# Nanobody recognition of a DmmA-like protein from Fictibacillus

The target is a Fictibacillus protein annotated as containing a dimethylamine monooxygenase subunit DmmA-like C-terminal domain. The chain shown may be only one domain of it.

Target sequence: MKKVRKYIIIADEKGLELLRPLFRHSMTVEMLSFNEELADQLARQKIGTYLYAALPWQQLAQVRKWAEDAGFSDEEAEYMGYGEKEQHVYCCRCHAVGKDTVKCGECGLLLELSDHYSSLHDAYLAYPVL

Starting nanobody (VHH): QVQLVESGGGLVQAGGSLRLACIASGRTDSLINRAWFRQAPGKEREFVAAIRLSGGSTYYGESVKGRFTISRDNAKNTVYLQMNRLKPEDTAVYFCAASNIDIERPSSILLYEFWGQGTQVTVSS

The target site comprises helical residues E13, L16 and R20, a loop from F23 to M27, and strand residues K6 and T28 to M31. Numbering runs sequentially along each chain and follows no antibody scheme. All structures and binding effects described here are computed, and none is measured. The starting nanobody, initially the best design so far, has no reliably predicted pose.

## 1. S30T + L110D

Binder S30 lies in CDR1 and L110 in CDR3, and neither has assignable contacts. The edits add a methyl group to the first and make the second acidic. The pair is predicted to be deleterious and is dropped. The pose stays uncertain, so contacts offer no explanation.

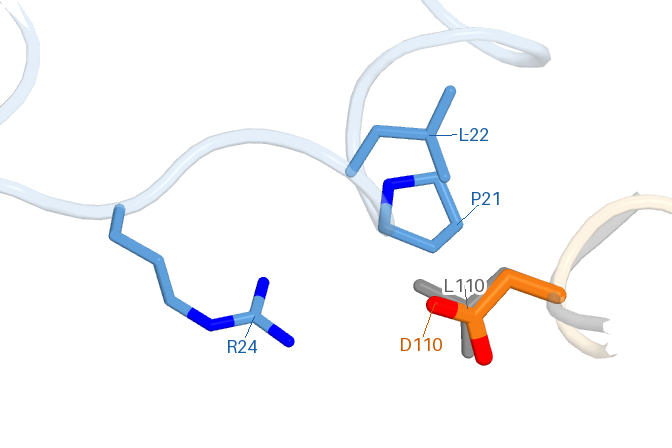
L110D near target P21, L22 and R24, with the old binder laid onto the new pose, the old side chain gray, the new one orange and target residues blue. Throughout, dashed lines are the polar contacts of just the one model drawn; the discussion ignores those that don't recur across predictions.

## 2. D102G + I103V

These edits remove one CDR3 side chain and shorten its neighbor, both without known partners. The result is a poorer predicted binder than the start and is set aside. No dependable pose emerges. Glycine may loosen the loop, but its effect is not isolated.

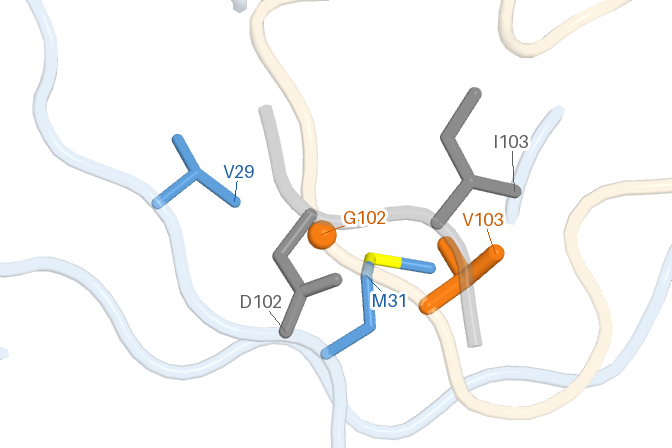
D102G + I103V near target V29 and M31, with the old binder laid onto the new pose.

## 3. D102S + R105S

Serines replace an acid and a base in CDR3, neither yet placed against the target. The change is predicted to be neutral, and the starting design stays. Removing both charges still yields no defined interface.

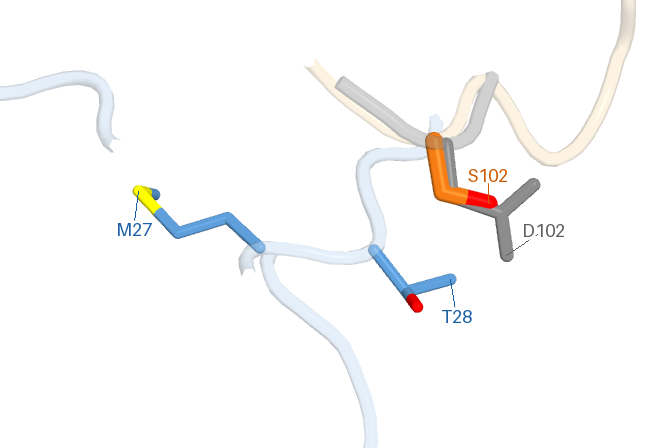
D102S with target M27 and T28.

## 4. R105I

Binder R105, with no assignable partner, becomes a branched hydrophobic residue. This edit is computed to be favorable and gives the best design so far.

A pose now emerges, with I105 resting against target E30. CDR3 runs along the target strand, pairing backbone to backbone with M27 and V29, while binder I101 and L111 meet a nonpolar patch around target F23. Isoleucine favors extended backbones and may support this arrangement better than flexible arginine, even beside an acid.

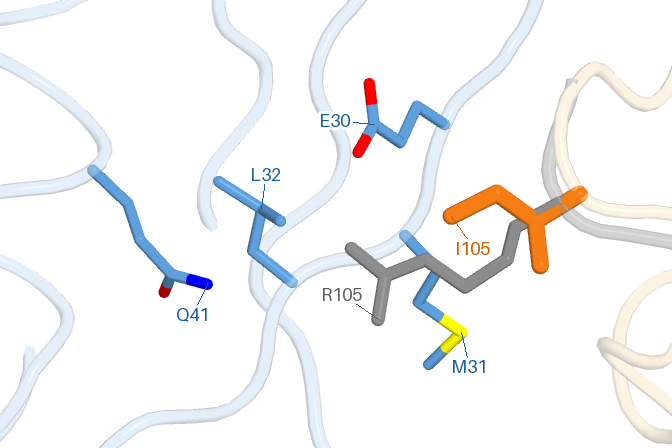
R105I with target E30, M31, L32 and Q41.

## 5. I103K + L111F

In CDR3, I103 only grazes target V29, whereas L111 packs against L16, F23, V29 and M31. One gains a charge and the other an aromatic ring. The combination is predicted to be strongly deleterious and is rejected. The pose becomes uncertain. Phenylalanine may crowd the patch, or lysine may be ill suited to its edge.

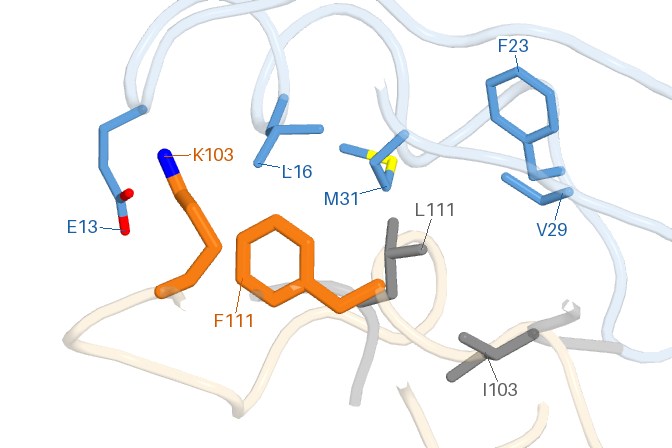
I103K + L111F with target E13, L16, F23, V29 and M31.

## 6. S30I + I101V

The backbone of binder S30 hydrogen-bonds to target H25, and I101 lies against F23 and V29. These edits are predicted to be neutral and are not kept.

V101 retains its partners, but I30 only brushes H25. Binder E104 gains packing against target E30, while N100 loses its backbone bond with target S26. The gains and losses may offset each other.

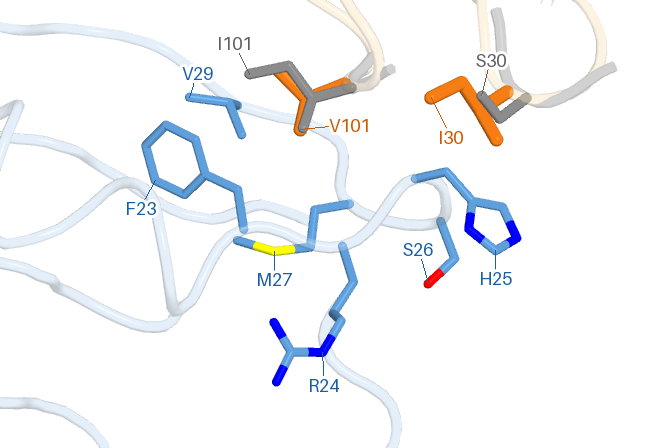
S30I + I101V with target F23 to M27 and V29.

## 7. D102N + L110V

Binder D102 pairs its backbone with target M27 and V29, and both packs against and hydrogen-bonds to T28. L110 contacts target E13 and M31, with a backbone bond to R20. Neutralizing the first and shortening the second is computed to be unfavorable, so neither edit is retained. No reliable pose remains. Valine may lack leucine's reach, although the lost charge could also matter.

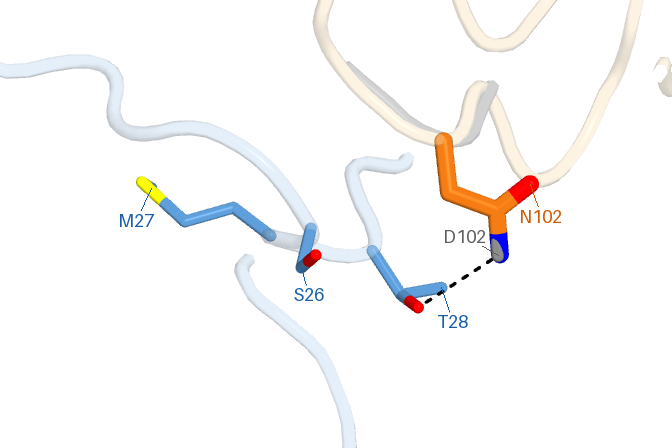
D102N with target S26, M27 and T28.

## 8. N100E + L110I

CDR3 residue N100, whose backbone bonds with that of target S26, becomes acidic. L110, against E13 and M31, becomes its isomer. This design is a much poorer predicted binder and is discarded. Its pose is undefined. The new charge may disturb the loop, or branching nearer the backbone may spoil the fit at 110.

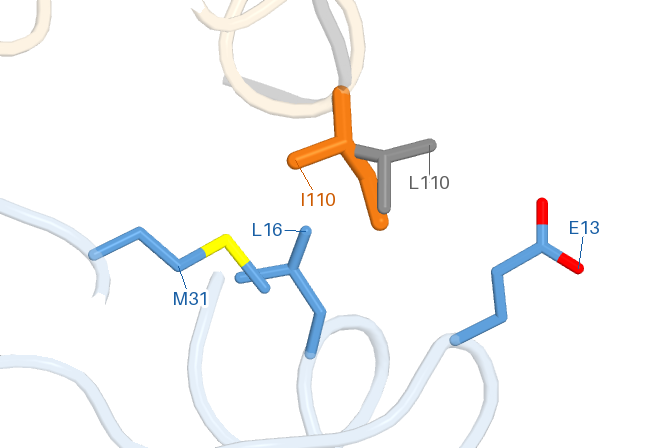
L110I with target E13, L16 and M31, the variant laid onto the earlier design's pose.

## 9. D102N + L110W

The amide again replaces D102 beside target T28, now with tryptophan in place of the leucine contacting E13 and M31. The pair is predicted to be deleterious, and R105I alone remains the best design so far. The model cannot place the binder reliably. Tryptophan may be too bulky, but D102N is shared with design 7 and could contribute to both results.

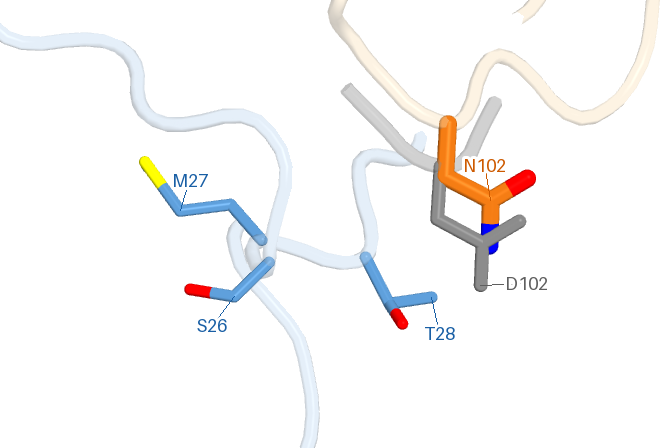
D102N beside target S26, M27 and T28.

## 10. I101V + E104V

Binder I101 touches target F23 and V29. E104 pairs its backbone with V29 and forms a salt bridge with K6, but sits close to the like charge of E30. The valine pair is predicted to be beneficial and joins R105I in the best design so far.

V101 keeps its partners. V104 preserves the backbone bond and packs against V29 and E30, while binder S30 gains packing on H25. Relief of repulsion and valine's preference for strands plausibly outweigh the lost salt bridge. The neutral design 6 also contains I101V, which points toward E104V without isolating it.

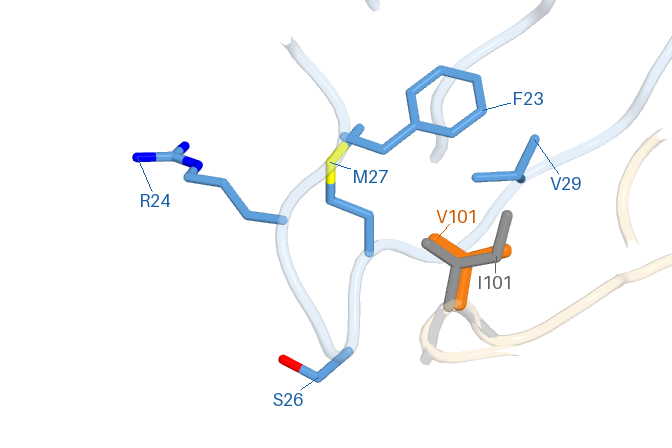
I101V with target F23, R24, S26, M27 and V29.

## 11. L110W + E113Y

Aromatic residues replace binder L110, which contacts target E13, M31 and R20, and CDR3 residue E113, which rests against R20. The change is computed to be highly unfavorable and is not adopted. The pose is no longer dependable. The rings may crowd the helix, and tyrosine also removes a negative charge near the target's arginine.

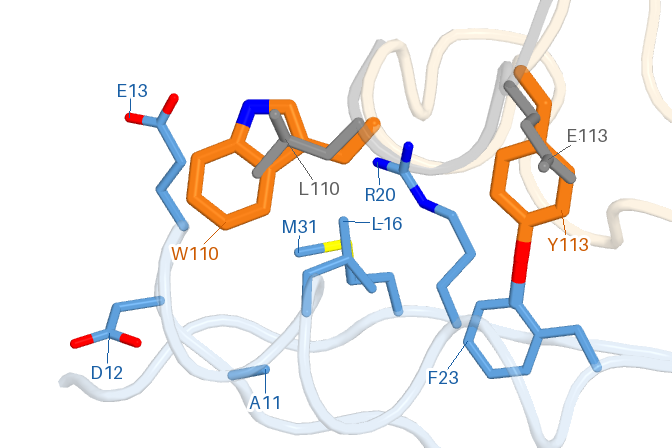
L110W + E113Y with target residues including E13, L16, R20 and M31.

## 12. I103L + L111F

Binder I103 has only a glancing contact with target V29, while L111 sits against L16, V29 and M31. With both edits, the nanobody is a far poorer predicted binder, and they are abandoned. No reliable pose survives. Phenylalanine at 111 has now accompanied a large loss with either lysine or leucine at 103, suggesting that the ring fits badly.

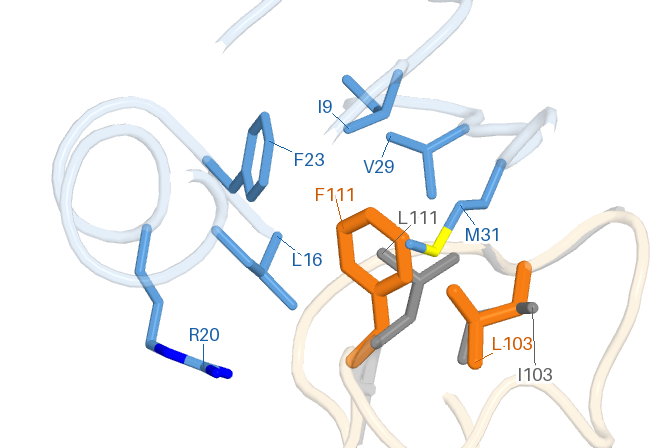
I103L + L111F with target residues including L16, F23, V29 and M31.

## 13. N33D + D102K

CDR1 residue N33 has no persistent target contact. D102 pairs with the backbone of target M27 and V29, and packs against and hydrogen-bonds to T28. Adding an acid at 33 and reversing the charge at 102 is predicted to be beneficial. Both edits enter the best design so far.

D33 likewise has no steady partner. K102 keeps the backbone pairing and T28 packing but loses the hydrogen bond to T28, and binder S30 stops packing on H25. These contacts do not explain the gain, though they suggest that an acid at 102 is dispensable.

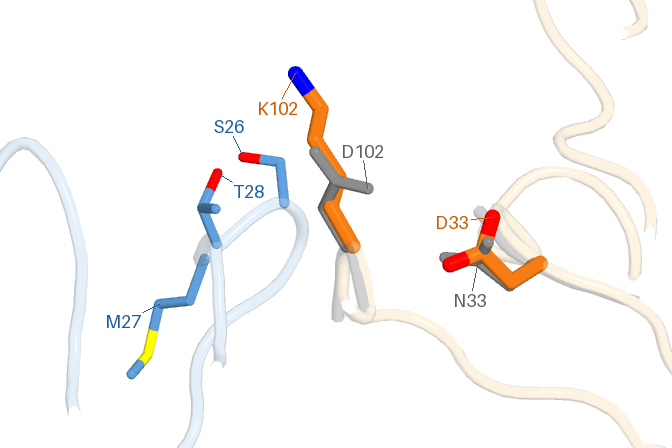
N33D + D102K with target S26, M27 and T28.

## 14. I32F + L111T

CDR1 residue I32, against target H25 and S26, grows to phenylalanine. L111, against L16, F23, V29 and M31, becomes smaller and more polar. The computed effect is strongly unfavorable, and the edits are dropped. The pose becomes unreliable. Threonine probably covers the nonpolar patch poorly, and the ring at 32 may crowd the target loop.

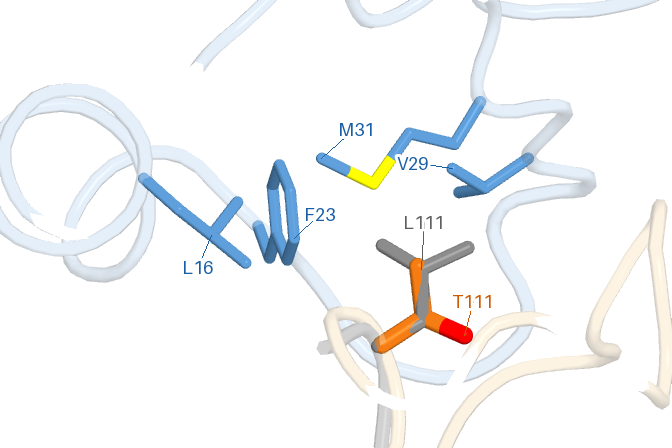
L111T with target L16, F23, V29 and M31, the variant laid onto the earlier design's pose.

## 15. V104Y

Binder V104 bonds to the backbone of target V29 and packs against V29 and E30. Tyrosine here is predicted to be severely deleterious, so valine stays. This edit alone leaves the pose undefined. Since glutamate and valine both permit backbone pairing, the likely problem is the bulk of the ring.

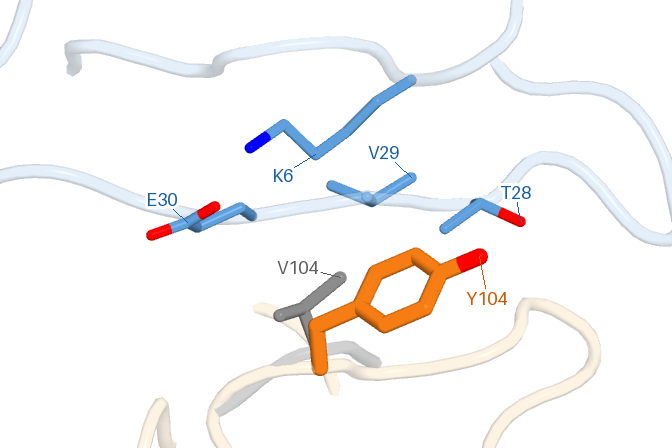
V104Y with target K6, T28, V29 and E30, the variant laid onto the earlier design's pose.

## 16. V101A

Binder V101, now lying against target M27 and V29, is trimmed to alanine. The design is a much poorer predicted binder and is rejected. It has no dependable pose. Isoleucine and valine both support the interface, so alanine probably offers too little nonpolar surface or too little preference for an extended backbone.

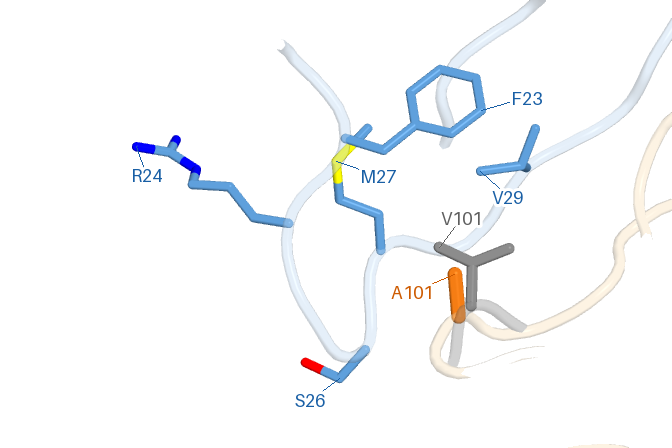
V101A with target F23, R24, S26, M27 and V29, the variant laid onto the earlier design's pose.

## 17. S30I + I32A

In CDR1, the S30 backbone hydrogen-bonds to target H25, and I32 packs against H25 and S26. Enlarging the first and shrinking the second is computed to be favorable, giving a new best design so far.

I30 touches H25 only lightly, while A32 still packs against it. Binder N100 switches its backbone partner from S26 to H25, V101 loses contact with M27, and L111 with L16. The smaller residue at 32 may let the target loop settle differently. S30I was also part of the neutral design 6, but neither edit is tested alone.

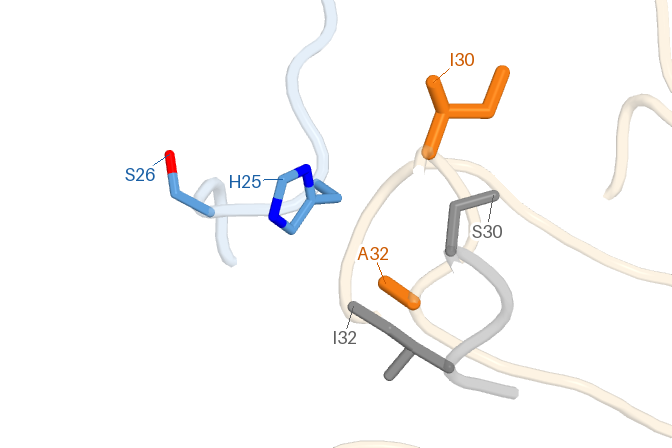
S30I + I32A with target H25 and S26.

## 18. I103L + L111I

Each residue becomes its isomer: I103, at the fringe of target V29, and L111, against F23, V29 and M31. The exchange is predicted to be neutral and is not carried forward.

L103 remains peripheral. I111 packs against L16 and M31 and makes a backbone hydrogen bond to R20, so an aliphatic residue of equal size appears to find an alternative fit. The tolerance of I103L here further implicates L111F in design 12.

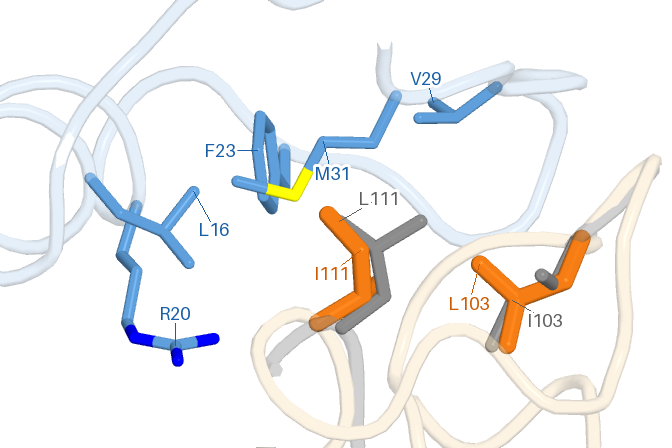
I103L + L111I with target L16, R20, F23, V29 and M31.

## The resulting nanobody and what the target favors

Design 17 is the best overall, carrying S30I + I32A + N33D + I101V + D102K + E104V + R105I. It is a far better predicted binder than the start, and its interface is modelled with confidence.

Final sequence: QVQLVESGGGLVQAGGSLRLACIASGRTDILADRAWFRQAPGKEREFVAAIRLSGGSTYYGESVKGRFTISRDNAKNTVYLQMNRLKPEDTAVYFCAASNVKIVIPSSILLYEFWGQGTQVTVSS

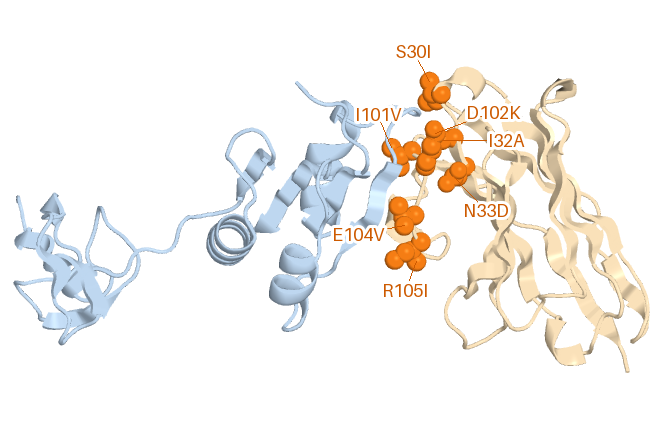
The final complex, with the target pale blue, the binder pale orange and side chains that differ from the start shown as orange spheres.

The predictions favor a CDR3 that pairs with the target's backbone: binder N100 with H25, K102 with M27 and V29, and V104 with V29. Compact, branched hydrophobic side chains suit this stretch, with valine or isoleucine at 101 against target F23 and V29, valine at 104 against K6, V29 and E30, and isoleucine at 105 against E30. Position 102 accommodates either charge beside T28.

Further along, the predictions favor leucine at binder 110 against target E13 and M31, leucine or isoleucine at 111 on the nonpolar patch, and retaining E113 beside R20. In CDR1, a small residue at 32 fits against H25.

The clearest things to avoid are alanine at 101 and tyrosine at 104, each computed to be strongly unfavorable alone. Evidence from paired edits also argues against replacing L110, placing phenylalanine or threonine at 111, or introducing glutamate at 100 or aromatic rings at 32 and 113.